User: The target is a bacterial STAS domain-containing protein: MRGQIPILRIGPTLLTTVHIDLRDAVADAFQEDVLEAIEKTGSTGLLIDISGLDTVDSYVARIVAETGRMAKLMGTSTVLVGMRPEVSATLIRMGYAMEGVRTALNVDDGLELLGHVVPKRRGT

The starting design is a 74-residue minibinder: SRRELEEKFDRLRDMYLEQHGIVLRTVHAADAAQRAGNYARARELRAELKKAQEKAQSLFQQLLEVQAQLDALN

This is the structural model for those sequences.
Amino acid sequence: MRGQIPILRIGPTLLTTVHIDLRDAVADAFQEDVLEAIEKTGSTGLLIDISGLDTVDSYVARIVAETGRMAKLMGTSTVLVGMRPEVSATLIRMGYAMEGVRTALNVDDGLELLGHVVPKRRGT
Amino acid sequence: SRRELEEKFDRLRDMYLEQHGIVLRTVHAADAAQRAGNYARARELRAELKKAQEKAQSLFQQLLEVQAQLDALN
Repeated sequence: MRGQIPILRIGPTLLTTVHIDLRDAVADAFQEDVLEAIEKTGSTGLLIDISGLDTVDSYVARIVAETGRMAKLMGTSTVLVGMRPEVSATLIRMGYAMEGVRTALNVDDGLELLGHVVPKRRGT
Repeated sequence: SRRELEEKFDRLRDMYLEQHGIVLRTVHAADAAQRAGNYARARELRAELKKAQEKAQSLFQQLLEVQAQLDALN
């Protein structure tokens, strides 16, 4: 099974981490898995962690943007985390395509941006 | 046992989030070393990054397993 992207549910938010390039069949499987999980769980947030990628070309950026737009149509807000400076430059060049995808520094900030159940320290 | 699984999930989630922070800081440090031409240091940091990523991946897999156990109880 090549290119499967596992999806974790944290409260009303789905989290996926990308360790390999999203290409061809892997990209299709990624999008299908994410959209199916949104539909089945009713999740309202999606976090995509790309910190495992050294570079992101325009193809991967397009796949992320398209996934975010499809999620938005289903009522799900998408946040991208883990961007490196070179990746950020690529995403800025894609500007209009990334309109429906927000960014955050890390998973914690992404969860807070989405306004979901945020892990809180217990005073014990 | 549902409560015990939920507490385990919360613990693992916190550990994963902390480890994820370590991964991100290590990525930035390796990038900074590379940009500075400090290639030996960058290589060392990328080896550390690989270990940090493996630990984060292990925690993520444990979270997926606990998630599956919680789902089976519903």

How does it sit on the target?

Reply: All structures and outcomes here are computed predictions, not measurements. The binder's first helix lays L17, H20 and L24 along the target's N106 and V107, while V27 and D31 meet target R84. Its second helix gathers F60, L63, L64 and Q67 around target L8, on a strand.

User: What does the binder mutation V27M do?

Reply: V27 rests against target R84. With methionine, predicted affinity rises, and this variant becomes the parent sequence. M27 keeps the same partner, so its longer, flexible side chain may simply fit the arginine's hydrocarbon stem better.

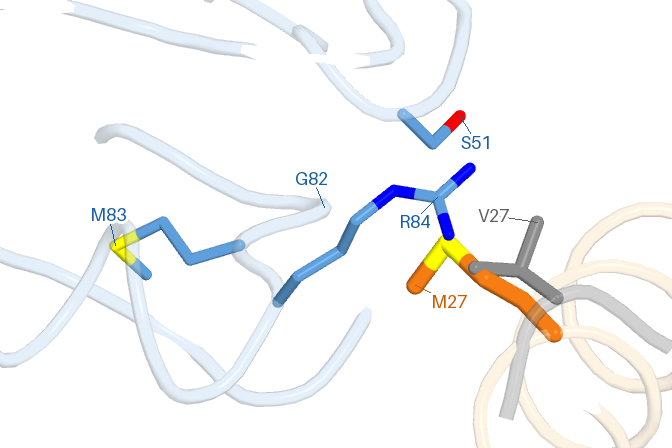
V27M, with the old side chain gray, the new one orange, and target S51, G82, M83 and R84 blue. The close-ups each come from a single predicted structure, whose polar contacts are dashed; the text follows the consensus of the predictions, so the two can differ.

User: What about Y16I?

Reply: Y16, on the first helix, only grazes target L15, T17 and D49. Predicted binding is much weaker, and no reliable pose emerges. Such light contacts don't explain the loss, though the ring may support neighbouring interface residues.

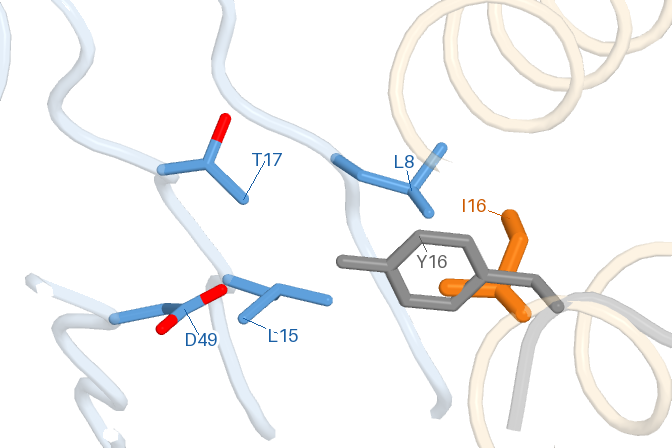
Y16I overlaid on the parent's pose, beside target L8, L15, T17 and D49.

User: And L63G+D71E?

Reply: On the second helix, L63 lies against target L8 and D71 forms a salt bridge with target R9. The variant underperforms badly in silico. G63 hardly reaches L8 and E71 has no stable partner, although binder Q57 gains target H19. Glycine probably costs packing and helix stability, but the two effects aren't separated.

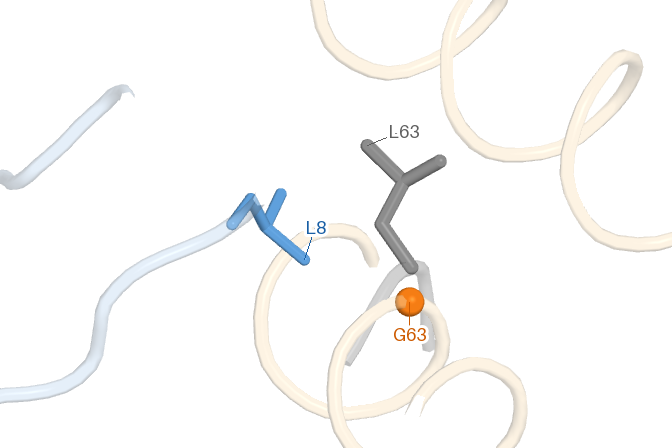
L63G next to target L8.

User: How does L17H fare?

Reply: In the parent sequence, L17 sits against V107 and D108 on a target helix. Predicted affinity falls. H17 only brushes these and target I10 and L111, and contacts shift elsewhere. A polar ring likely suits this largely hydrophobic patch less well than leucine.

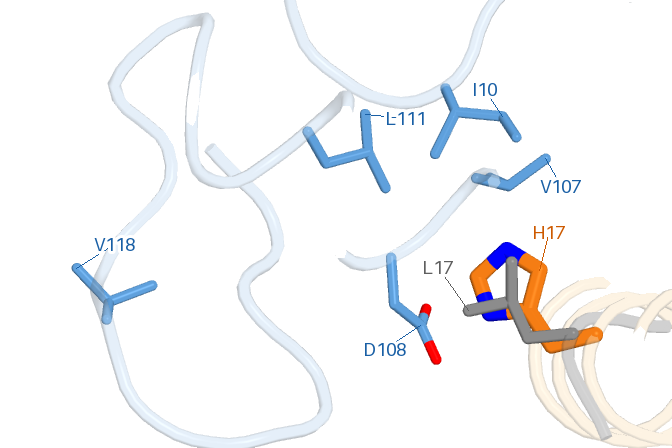
L17H among target I10, V107, D108, L111 and V118.

User: What happens with G21K+D71G?

Reply: G21, on the first helix, has no consistent contact, while D71 pairs with target R9. This variant is expected to be a stronger binder, and both mutations join the parent sequence. K21 forms a salt bridge with target D108, G71 gives up the one with R9, and binder M27 picks up target S51. The new charge pair plausibly outweighs the old, though neither mutation is tested alone.

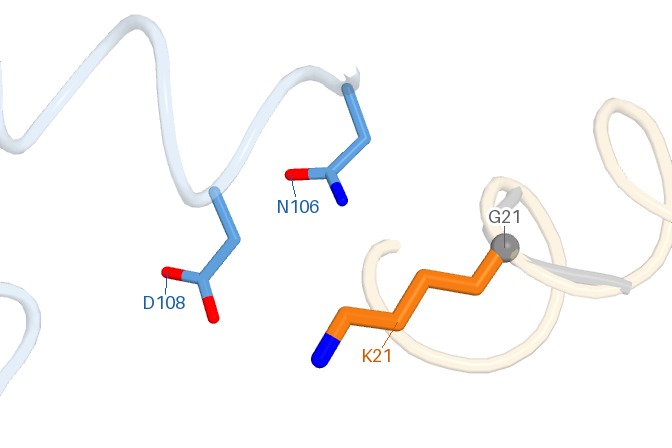
G21K beside target N106 and D108.

User: And F60W+Q67F?

Reply: F60 nestles among target P6, L8, L15 and T17, while Q67 touches target L8 and R9 and hydrogen-bonds to the R9 backbone. Predicted affinity falls steeply, leaving no dependable pose. Tryptophan may be too large for the site, and phenylalanine cannot make that hydrogen bond. Either could be responsible.

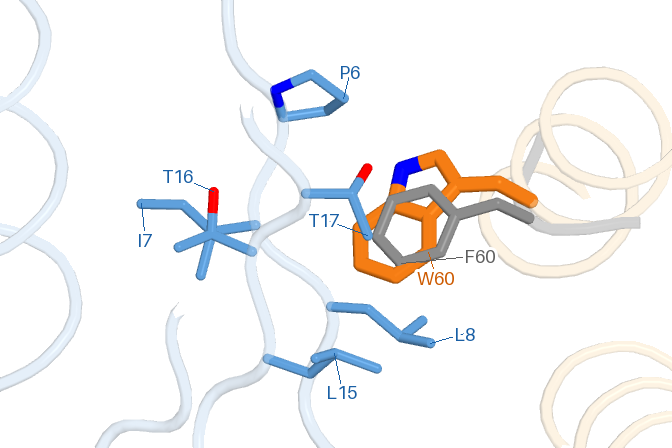
F60W overlaid on the parent's pose, near target P6, L8, L15 and T17.

User: What does M27H do?

Reply: M27 lies across target S51 and R84. With histidine, predicted binding is far weaker. H27 keeps R84 but loses S51, suggesting that a stiff, polar ring follows this loop surface less well than methionine.

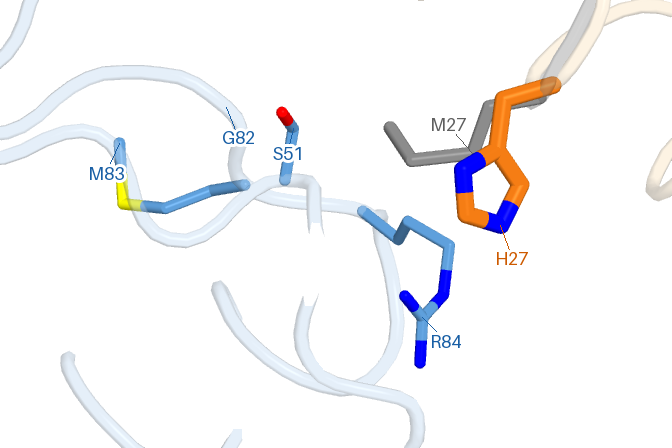
M27H with target S51, G82, M83 and R84.

User: How about H20W+L49Y?

Reply: H20 hydrogen-bonds to target D49 and contacts N106 and V107. The binder's own L49, on the second helix, just skims target R84. The pair underperforms severely in silico and cannot be placed with confidence. Tryptophan could crowd the site and disrupt the hydrogen bond, though the tyrosine may contribute.

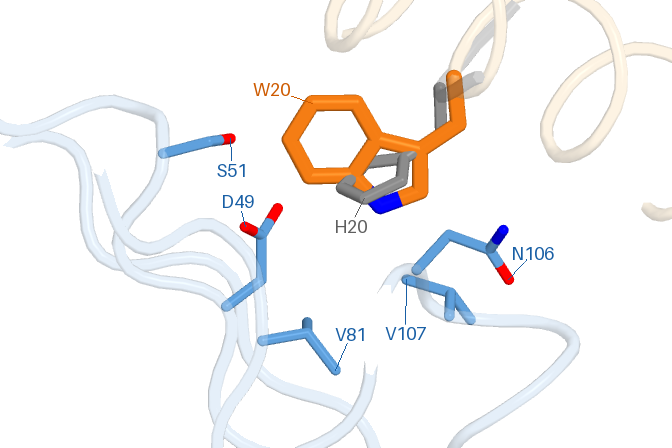
H20W overlaid on the parent's pose, near target D49, N106 and V107.

User: And D14E+D31K?

Reply: D14, on the first helix, lightly touches target V118 and P119. D31 forms a salt bridge with target R84, close to the like-charged E86. Predicted affinity falls sharply, with no trustworthy pose. Lysine might be repelled by R84, but the change at 14 cannot be assumed harmless.

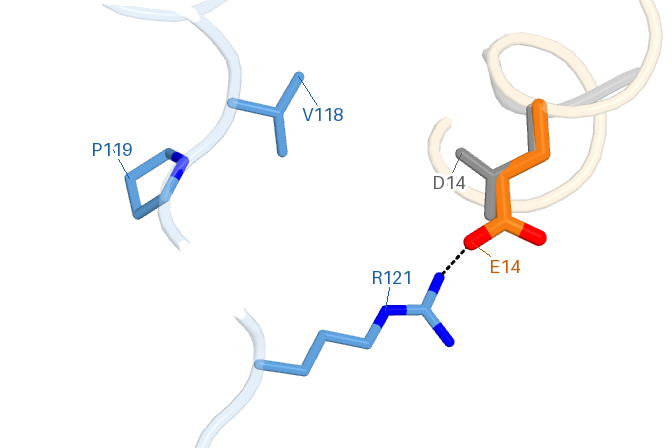
D14E beside target V118, P119 and R121.

User: What about L63Y?

Reply: L63 leans on target L8. The variant is expected to be a much weaker binder, and its placement is uncertain. Taken with the glycine variant, this suggests that the position favors a medium-sized aliphatic side chain.

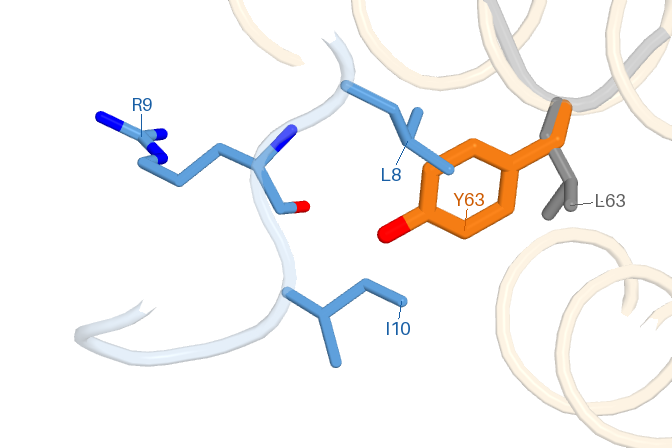
L63Y overlaid on the parent's pose, by target L8, R9 and I10.

User: How does M27E fare?

Reply: M27 contacts target S51 and the positively charged R84. Predicted binding is far weaker with glutamate, and no convincing pose appears. An opposite charge apparently cannot replace nonpolar packing against this arginine.

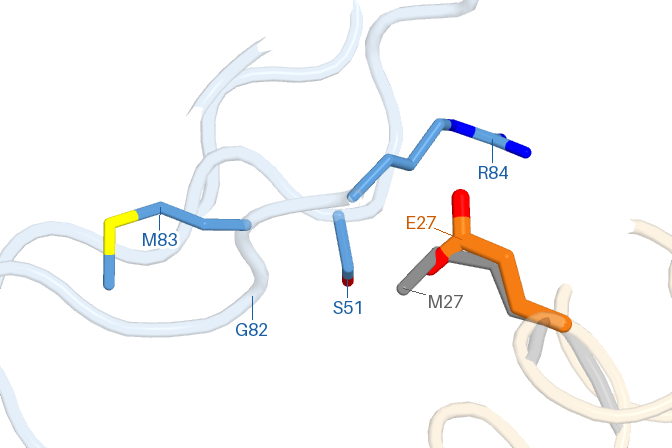
M27E overlaid on the parent's pose, near target S51 and R84.

User: And D14A?

Reply: D14 makes only glancing contact with target V118 and P119. The variant underperforms by a wide margin in silico. A14 has no lasting contact, binder R13 loses target V118, and binder Q67 trades packing on target R9 for a hydrogen bond to the I7 backbone. These shifts don't clearly explain so large a loss, though attraction between the aspartate and nearby target R121 might matter.

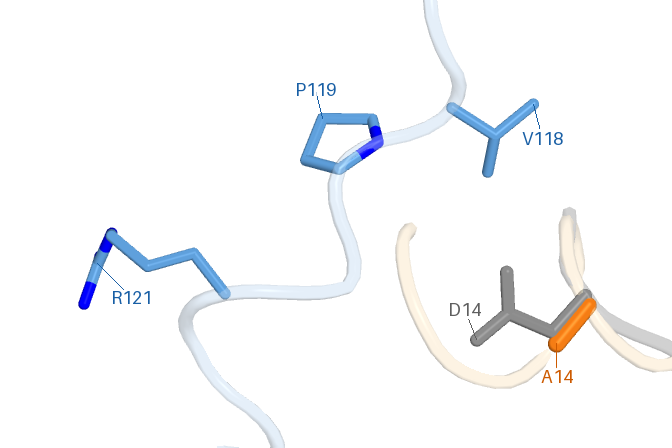
D14A with target V118, P119 and R121.

User: What does L64F do?

Reply: L64 covers target P6 and L8. Predicted affinity falls. F64 keeps P6 but meets I7 in place of L8, so the larger ring probably fits less well into the hydrophobic cluster.

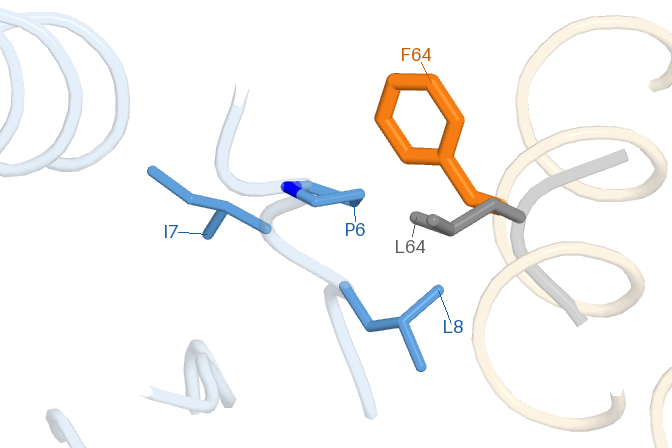
L64F beside target P6, I7 and L8.

User: What about L24H+M27R?

Reply: L24 rests on target N106, and M27 on target S51 and R84. This is expected to be a far weaker binder. H24 moves to target L105 and hydrogen-bonds to its backbone, while R27 puts a positive charge near R84. Repulsion and lost packing are plausible causes, though contacts also shift elsewhere and histidine's share is unknown.

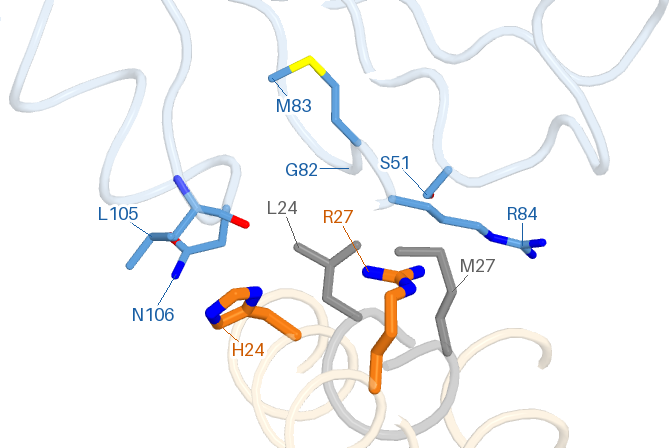
L24H+M27R with target S51, R84, L105 and N106.

User: And D14L+L49P?

Reply: D14 grazes target V118 and P119, and binder L49 grazes target R84. Predicted binding is much weaker, without a reliable pose. Proline may break the second helix, and the alanine variant suggests that losing D14 is costly in itself.

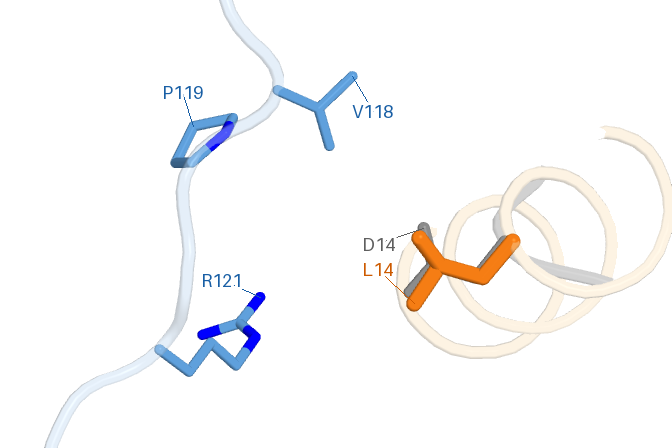
D14L near target V118, P119 and R121.

User: How does L24V fare?

Reply: L24 sits against N106 in a target loop. The variant outperforms the parent sequence in silico, so the mutation is kept. V24 touches both L105 and N106. Binder Y16 now reaches target V107, binder L17 reaches target L111, and binder H20 hydrogen-bonds to the V107 backbone. The smaller side chain may let the helix settle closer.

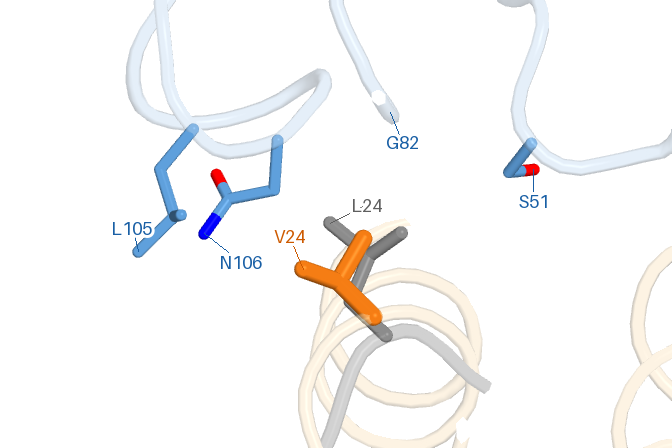
L24V with target S51, G82, L105 and N106.

User: Which design is best overall?

Reply: It carries G21K+L24V+V27M+D71G, has a confidently modelled interface, and is expected to be a much stronger binder than the start. Its sequence is: SRRELEEKFDRLRDMYLEQHKIVVRTMHAADAAQRAGNYARARELRAELKKAQEKAQSLFQQLLEVQAQLGALN

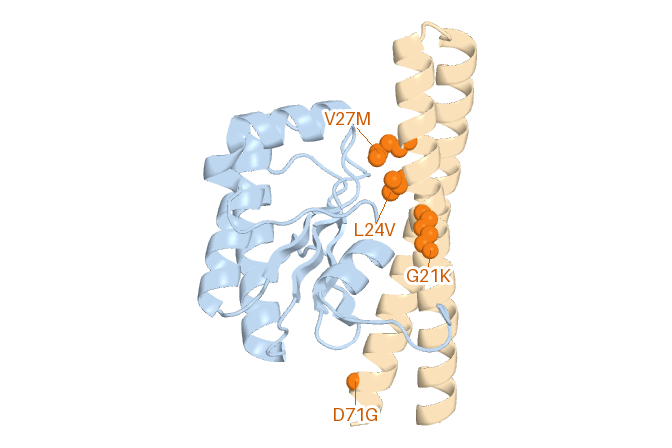
The whole final complex, with the target pale blue, the binder pale orange, and side chains that differ from the start as orange spheres.

User: What does this target want from a binder?

Reply: The predictions favor two hydrophobic patches. Around target L8, the binder does best with F60 and leucines at 63 and 64. Along target L105 to L111, it does best with leucine at 17 and a compact valine at 24. At 27, flexible, uncharged methionine is preferred against target S51 and R84.

Polar contacts frame these patches. In the best model, binder H20 hydrogen-bonds to target D49, and binder Q67 to the backbone of target R9. Binder D14, K21 and D31 pair with target R121, D108 and R84, respectively. The evidence for binder positions 20, 21, 31, 60 and 67 comes from paired mutations, so it is less certain.

The predictions disfavor larger aromatics around target L8, histidine at 17, charged or polar residues at 27, and probably glycine at 63 or proline at 49. They also favor keeping binder Y16 and D14, which shows that a residue with faint contacts is not necessarily free to change.